# A minibinder against human galectin-related protein

Target, human galectin-related protein: AGSVADSDAVVKLDDGHLNNSLSSPVQADVYFPRLIVPFCGHIKGGMRPGKKVLVMGIVDLNPESFAISLTCGDSEDPPADVAIELKAVFTDRQLLRNSCISGERGEEQSAIPYFPFIPDQPFRVEILCEHPRFRVFVDGHQLFDFYHRIQTLSAIDTIKINGDLQITKLG

Starting binder: QIEFDDDNYPDEELIADAKLTLAVLEKRYLRNKGEDESFEEFKFKLAGAKESFVGDAKSEETAKEIRKLFDDVYERVAASQ

Predicted complex (target, then binder):
């Protein structure tokens, strides 16, 4: 490939951004800033109805899996409760999601209308918190919802991202 | 642990991100000539991405610019079918 395949540190698109890709009017080289993976960040004030978390990234060229999790703090021992872990598995094209509360995994859910992640491609994941559930969108299309298993939403104040991706923006 | 919040996505950066996303999406689709992605799948992805970027725009002017960027790519690819 001609993109970021097997590159070490910097994501660069040779045809740049703008509306001038292969036959686009404008072409420039653009470097996506990268956050270090595995990533752990704090969500100011935690989750609440109406709050949206944005993850933009680029899937690795030869990915096996990646995960985006919202957790209650970042403790490793004992492990922080996981309100939702969204795991993309490329070998099986599954988008698995579950919780882990007091060390016990809940019922895993996997139904999706299609697998939205493409190796070597940018993506936008939006996790919208509503009163009864998270709604999860990939590139503007809702993939699933996930009813709250942790009811104290403000306690869900940590995002963790790991696996075969580069993170280009969090918001 | 890095704190982030929602007040740090200026419209200029949003536009730049949209342009880059579009460049990659168009380049990949045209390079493969629909072998691993049909035009209908491309159209579906483009429509969703457009609304996702528009939803983060702080001004109507930025929203209109982003729509135009997406519409131009759509028209260019559609004309190549």
């Amino acid at each position: 490939a001609g993109s970021v395949a097997d590159s070490d540190a910097v994501v660069k698109l040779d045809d740049g951004h703008l509306n001038n890709s292969l036959s686009s009017p404008v072409q420039a080289d653009v470097y996506f800033p990268r956050l270090i993976v595995p990533f752990c960040g704090h969500i100011k004030g935690g989750m609440r109805p109406g709050k949206k978390v944005l993850v933009m990234g680029i899937v690795d060229l030869n990915p096996e899996s990646f995960a985006i999790s919202l957790t209650c703090g970042d403790s490793e021992d004992p492990p922080a409760d996981v309100a939702i872990e969204l795991k993309a598995v490329f070998t099986d094209r599954q988008l698995l999601r579950n919780s882990c509360i007091s060390g016990e995994r809940g019922e895993e859910q996997s139904a999706i209308p299609y697998f939205p992640f493409i190796p070597d491609q940018p993506f936008r994941v939006e996790i919208l918190c509503e009163h009864p559930r998270f709604r999860v969108f990939v590139d503007g299309h809702q993939l699933f919802d996930f009813y709250h298993r942790i009811q104290t939403l403000s306690a869900i104040d940590t995002i963790k991202i790991n696996g075969d991706l580069q993170i280009t923006k969090l918001g | 642990q890095i704190e982030f919040d929602d007040d740090n996505y200026p419209d200029e950066e949003l536009i730049a991100d949209a342009k880059l996303t579009l460049a990659v999406l168009e380049k990949r689709y045209l390079r493969n000539k629909g072998e691993d992605e049909s035009f209908e799948e491309f159209k579906f992805k483009l429509a969703g991405a457009k609304e996702s970027f528009v939803g983060d725009a702080k001004s109507e002017e930025t929203a209109k610019e982003i729509r135009k960027l997406f519409d131009d790519v759509y028209e260019r690819v559609a004309a190549s079918q």

All structures and effects described here are predictions from a structural model, plausible but untested by experiment.

## 1. Positions 3, 44 and 49

Aspartate in place of Glu3, alanine in place of Phe44 and glutamine in place of Ala49 weakened predicted binding. Ala44 lost the ring's packing against target Tyr114 and His141, and Asp3 only grazed target His42. Gln49 hydrogen-bonded to target Pro122 and Asp139, apparently too little compensation. The starting design remained the baseline.

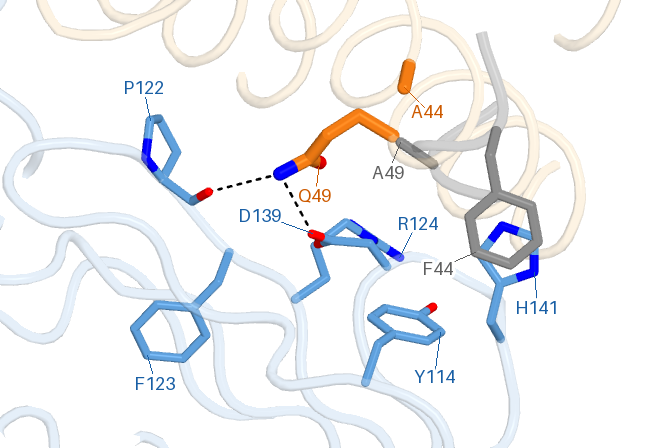
Gln49 and Ala44 (orange) over the old side chains (gray), with target residues including Tyr114, Asp139 and His141 (blue). Each close-up shows one of several predicted models, with close polar atoms joined by dashes; the description keeps to bonds found in a majority of the models.

## 2. Position 44

The predicted outcome of tyrosine in place of Phe44 was no real change in binding. The ring still lay against target Tyr114 and His141, and an added hydrogen bond to His141 brought no evident benefit. Phenylalanine stayed.

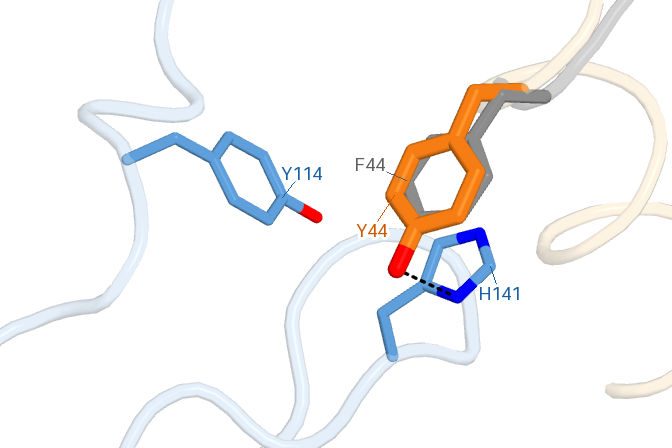
Tyrosine in place of Phe44, with target Tyr114 and His141.

## 3. Position 6

With proline in place of Asp6, modelled binding improved. The aspartate had no lasting contact, whereas proline nestled against target Ile43, Lys51 and Gly171. The pose shifted, and binder Phe4 gained a backbone hydrogen bond to target Lys44. Proline probably both supplied a nonpolar surface and stiffened the loop. This became the baseline.

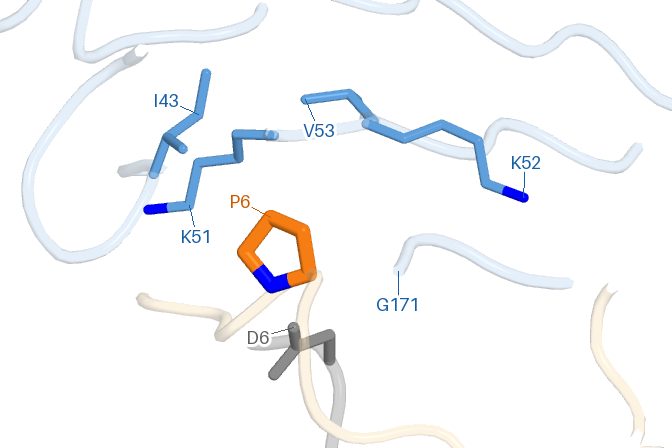
Proline in place of Asp6, with target Ile43, Lys51 and Gly171.

## 4. Position 4

In the variant with isoleucine in place of Phe4, predicted recognition of the target about equalled the baseline's. Isoleucine gave up packing against target His42, Ile43, Val53 and Ile159 but kept the backbone hydrogen bonds to His42 and Lys44, suggesting that these mattered more than bulk. The baseline was unchanged.

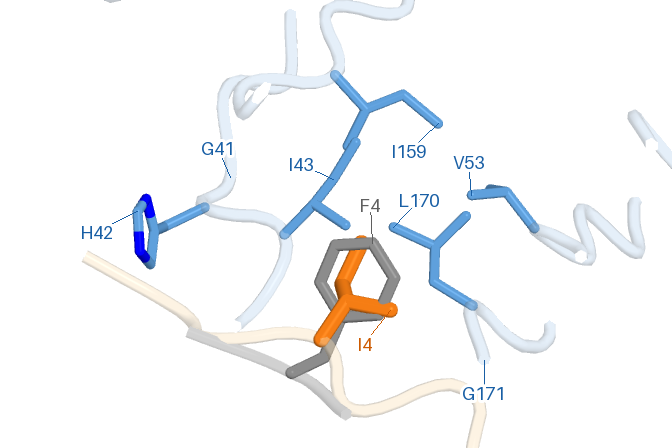
Isoleucine in place of Phe4, with target His42, Val53 and Leu170.

## 5. Positions 21, 23 and 25

Valine in place of Thr21, glutamine in place of Ala23 and glutamate in place of Leu25 weakened computed binding and were dropped. Gln23 hydrogen-bonded to the target backbone at Val11 and Leu13, but Val21 merely brushed target Met56 and Pro122. Glu25 set a charge beside that nonpolar proline, and salt bridges to target Asp120 and Asp139 disappeared, either of which may have contributed.

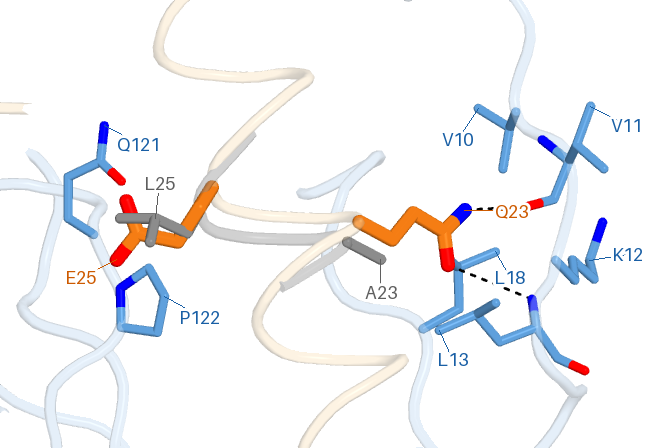
The Gln23 and Glu25 edits, with target Val11, Leu13 and Pro122.

## 6. Positions 1 and 52

The outcome of valine in place of Gln1 and tyrosine in place of Ser52 was a large loss of predicted binding. Val1 gained packing along target Cys40 to His42, but Tyr52 forfeited serine's hydrogen bonds to target Arg124 and Glu126. The pose shifted, perhaps to accommodate the ring, and binder Glu13 lost its salt bridge to target Lys169. Neither edit was kept.

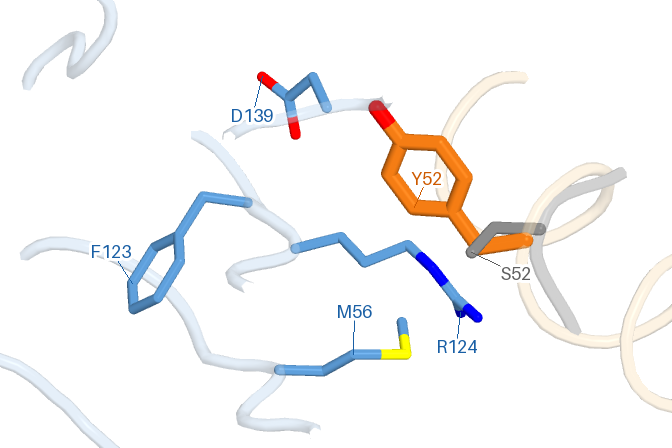
Tyrosine in place of Ser52, the old binder overlaid on the new pose, with target Met56, Arg124 and Asp139.

## 7. Positions 1, 4 and 28

With glycine in place of Gln1, isoleucine in place of Phe4 and serine in place of Arg28, modelled binding improved slightly. Gly1 made no stable contact, and Ser28 kept a hydrogen bond to the backbone of target Asp120 while losing the salt bridge. Binder Asp5 gained a salt bridge to target Lys44, and binder Lys45 a hydrogen bond to target Gln121. Ile4 alone had been neutral, and the source of the gain was unclear. All three edits entered the baseline.

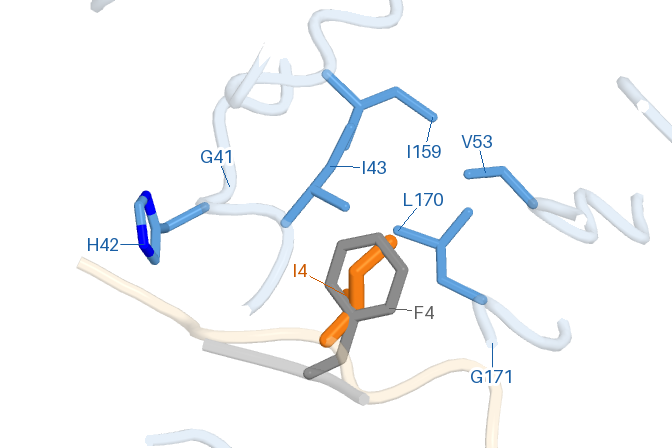
Isoleucine in place of Phe4, with target Ile159, Leu170 and Gly171.

## 8. Position 48

In the variant with asparagine in place of Gly48, predicted recognition was far poorer than in the baseline. Asparagine contacted target Asp139 and His141, but binder Lys45 lost its salt bridge to the former and binder Phe44 its hydrogen bond to the latter. The helix probably lay too close to the target to admit a side chain. Glycine stayed.

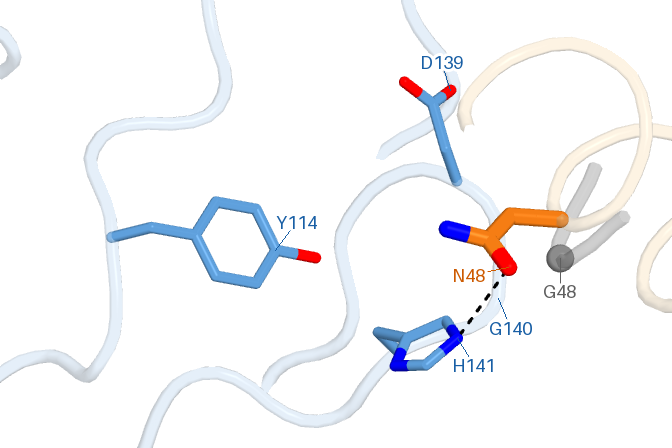
Asparagine in place of Gly48, with target Asp139, Gly140 and His141.

## 9. Positions 3 and 27

Tryptophan in place of Glu3 and isoleucine in place of Lys27 weakened predicted binding and were discarded. Trp3 still touched target His42 and Lys44, and Ile27 reached target Val10. However, Lys44 lost its backbone hydrogen bond to binder Ile4 and its salt bridge to binder Asp5, which may have outweighed the new contacts.

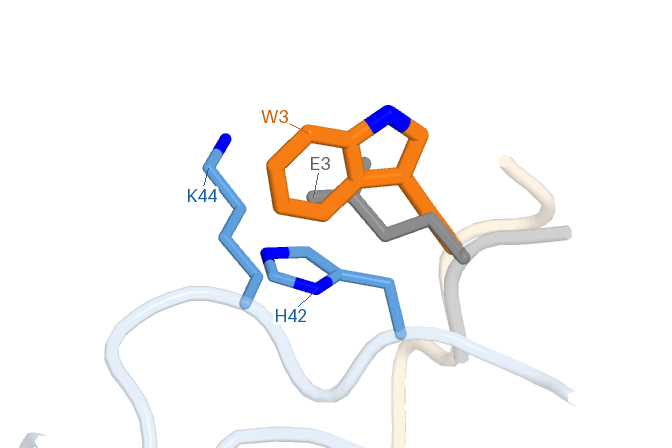
Tryptophan in place of Glu3, with target His42 and Lys44.

## 10. Positions 6, 12 and 52

The computed outcome of tyrosine in place of Pro6, arginine in place of Glu12 and aspartate in place of Ser52 was a large loss of binding. The binder adopted a different pose, with Tyr6 away from the proline's site and Arg12 paired with target Asp8. Asp52 formed salt bridges with target Lys52 and Arg124 but sat near the like charge of Glu126. Repulsion and the missing proline were both plausible causes. The baseline stood.

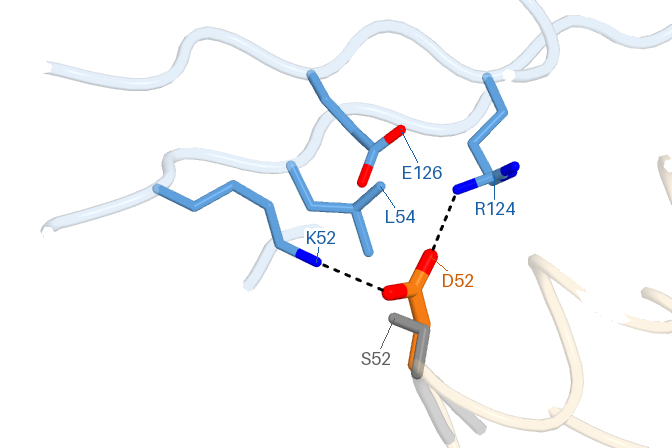
Aspartate in place of Ser52, the old binder overlaid on the new pose, with target Lys52, Arg124 and Glu126.

## 11. Position 9

With glutamate in place of Tyr9, modelled binding worsened. Tyrosine had rested against target Leu54 and Lys169; glutamate formed a salt bridge with the lysine but no longer reached the leucine. Charged groups pay to shed water, so the new pair probably could not replace the nonpolar packing. Tyrosine stayed.

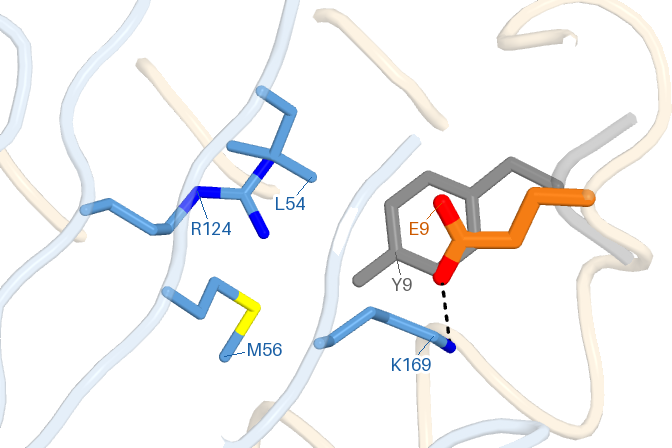
Glutamate in place of Tyr9, with target Leu54 and Lys169.

## 12. Positions 2, 3 and 37

In the variant with lysine in place of Ile2, isoleucine in place of Glu3 and methionine in place of Glu37, predicted recognition roughly matched the baseline's. Lys2 preserved the packing on target Phe39 and the backbone hydrogen bond to His42. Ile3 lost touch with target Lys44, and Met37 traded a hydrogen bond to target Gln121 for packing. None was adopted.

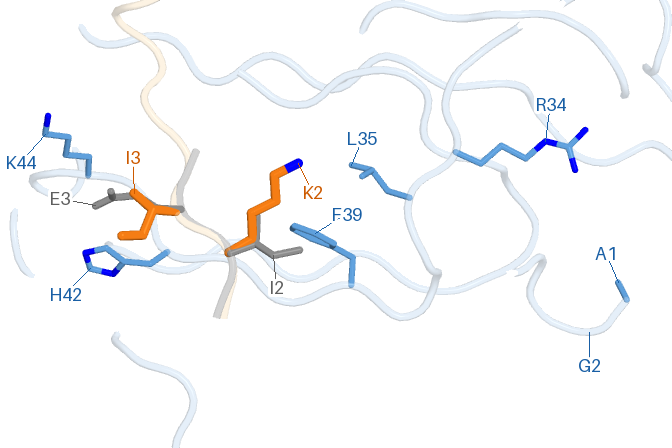
The Lys2 and Ile3 edits, with target Phe39, His42 and Lys44.

## 13. Positions 21 and 32

Phenylalanine in place of Thr21 and serine in place of Asn32 improved predicted binding. Threonine had touched only target Pro122, whereas the ring spanned the nonpolar patch of Met56, Pro122 and Phe123. Binder position 32 had no stable contact before or after, making Phe21 the likelier contributor, though it was not tested alone. Both edits joined the baseline.

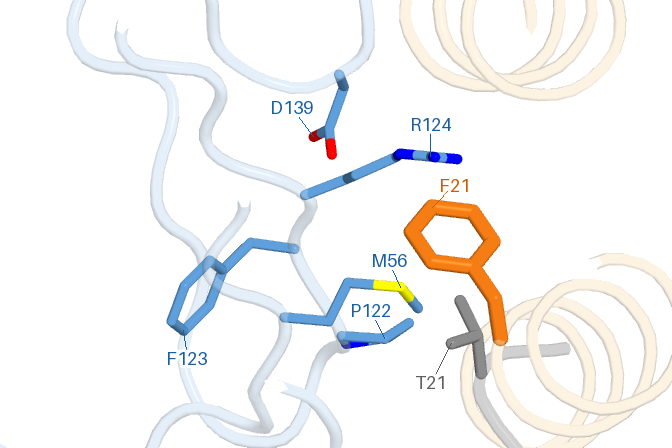
Phenylalanine in place of Thr21, with target Met56, Pro122 and Phe123.

## 14. Positions 25 and 29

The outcome of serine in place of both Leu25 and Tyr29 was a loss of modelled binding. Ser25 still met target Pro122 but no longer Gln121, which binder position 29 only skimmed in either form. Binder Glu37 also lost its hold on target Ile118 and Gln121. The larger side chains may have supported this region, and they were retained.

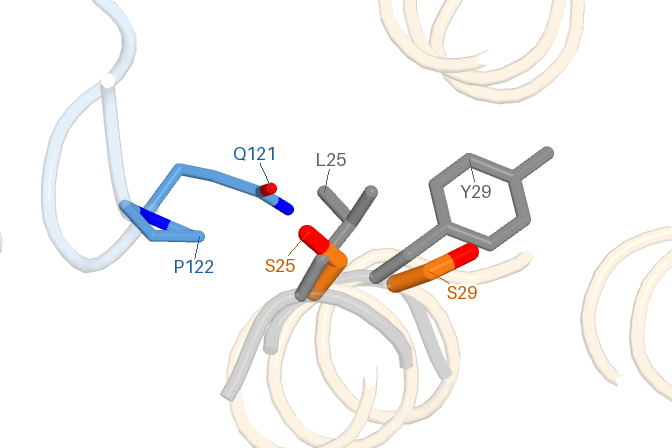
Serine in place of Leu25 and Tyr29, with target Gln121 and Pro122.

## 15. Positions 4, 19 and 48

With tryptophan in place of Ile4, glutamate in place of Lys19 and serine in place of Gly48, predicted binding worsened. Trp4 reached target Ile43 and Val53 but lost the backbone hydrogen bonds to His42 and Lys44. Glu19 touched target Gly16, and Ser48 hydrogen-bonded to target Asp139 and His141. The lost backbone pairing may have been responsible, as may the side chain at binder position 48. None was kept.

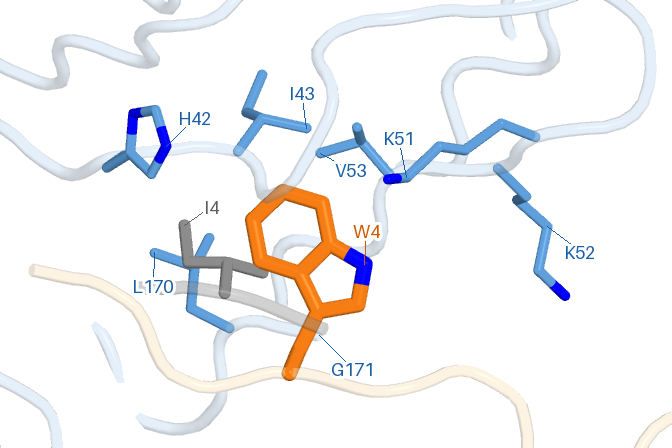
Tryptophan in place of Ile4, with target Ile43, Lys51 and Val53.

## 16. Positions 21 and 44

In the variant with isoleucine in place of Phe21 and serine in place of Phe44, computed recognition was poorer than in the baseline. Ile21 fell short of target Phe123, while Ser44 hydrogen-bonded to target His141 but no longer packed against it or Tyr114. Losing either ring could explain the decline, and both phenylalanines stayed.

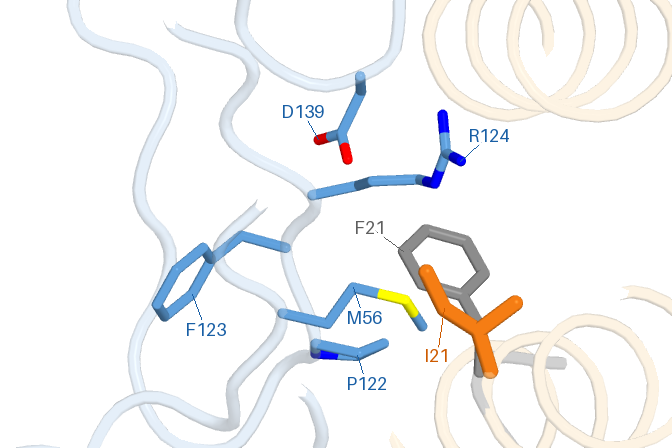
Isoleucine in place of Phe21, with target Met56, Pro122 and Phe123.

## The final design

Variant 13 was the best overall, predicted to bind far better than the start. It carried the edits Gly1, Ile4, Pro6, Phe21, Ser28 and Ser32.

Final binder: GIEIDPDNYPDEELIADAKLFLAVLEKSYLRSKGEDESFEEFKFKLAGAKESFVGDAKSEETAKEIRKLFDDVYERVAASQ

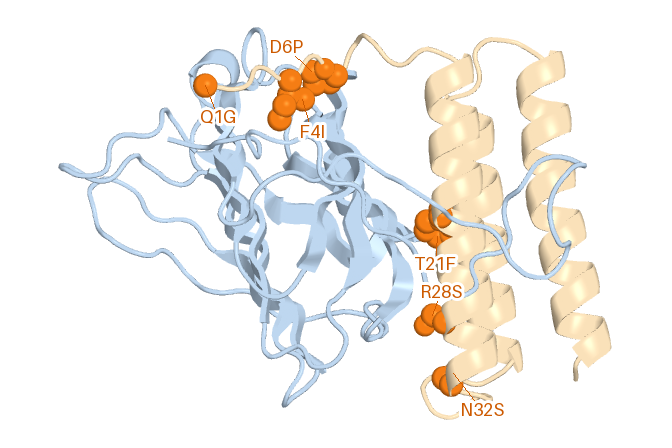
The final complex, target pale blue and binder pale orange, with side chains that differ from the start as orange spheres.

## What the target wants from a binder

In the binder's opening loop, the predictions favored backbone pairing of positions 2 and 4 with target His42 and Lys44, isoleucine or phenylalanine at 4, proline at 6, and tyrosine at 9 against target Leu54. In the first helix, they favored an aromatic ring at 21 over target Met56, Pro122 and Phe123, with leucine at 25, although both preferences came from combined edits. In the second, they favored an aromatic ring at 44, glycine at 48 and probably a small, neutral hydrogen-bonding residue at 52. Binder Glu13, Asp17 and Asp56 complemented target Lys169, Lys52 and Arg124, but were never varied.

The predictions disfavored glutamate at binder position 9 and a side chain at 48. Less certainly, they disfavored tryptophan at 3 or 4, a small residue at 44, and bulk or negative charge at 52. New hydrogen bonds and salt bridges seldom made up for lost packing or backbone pairing.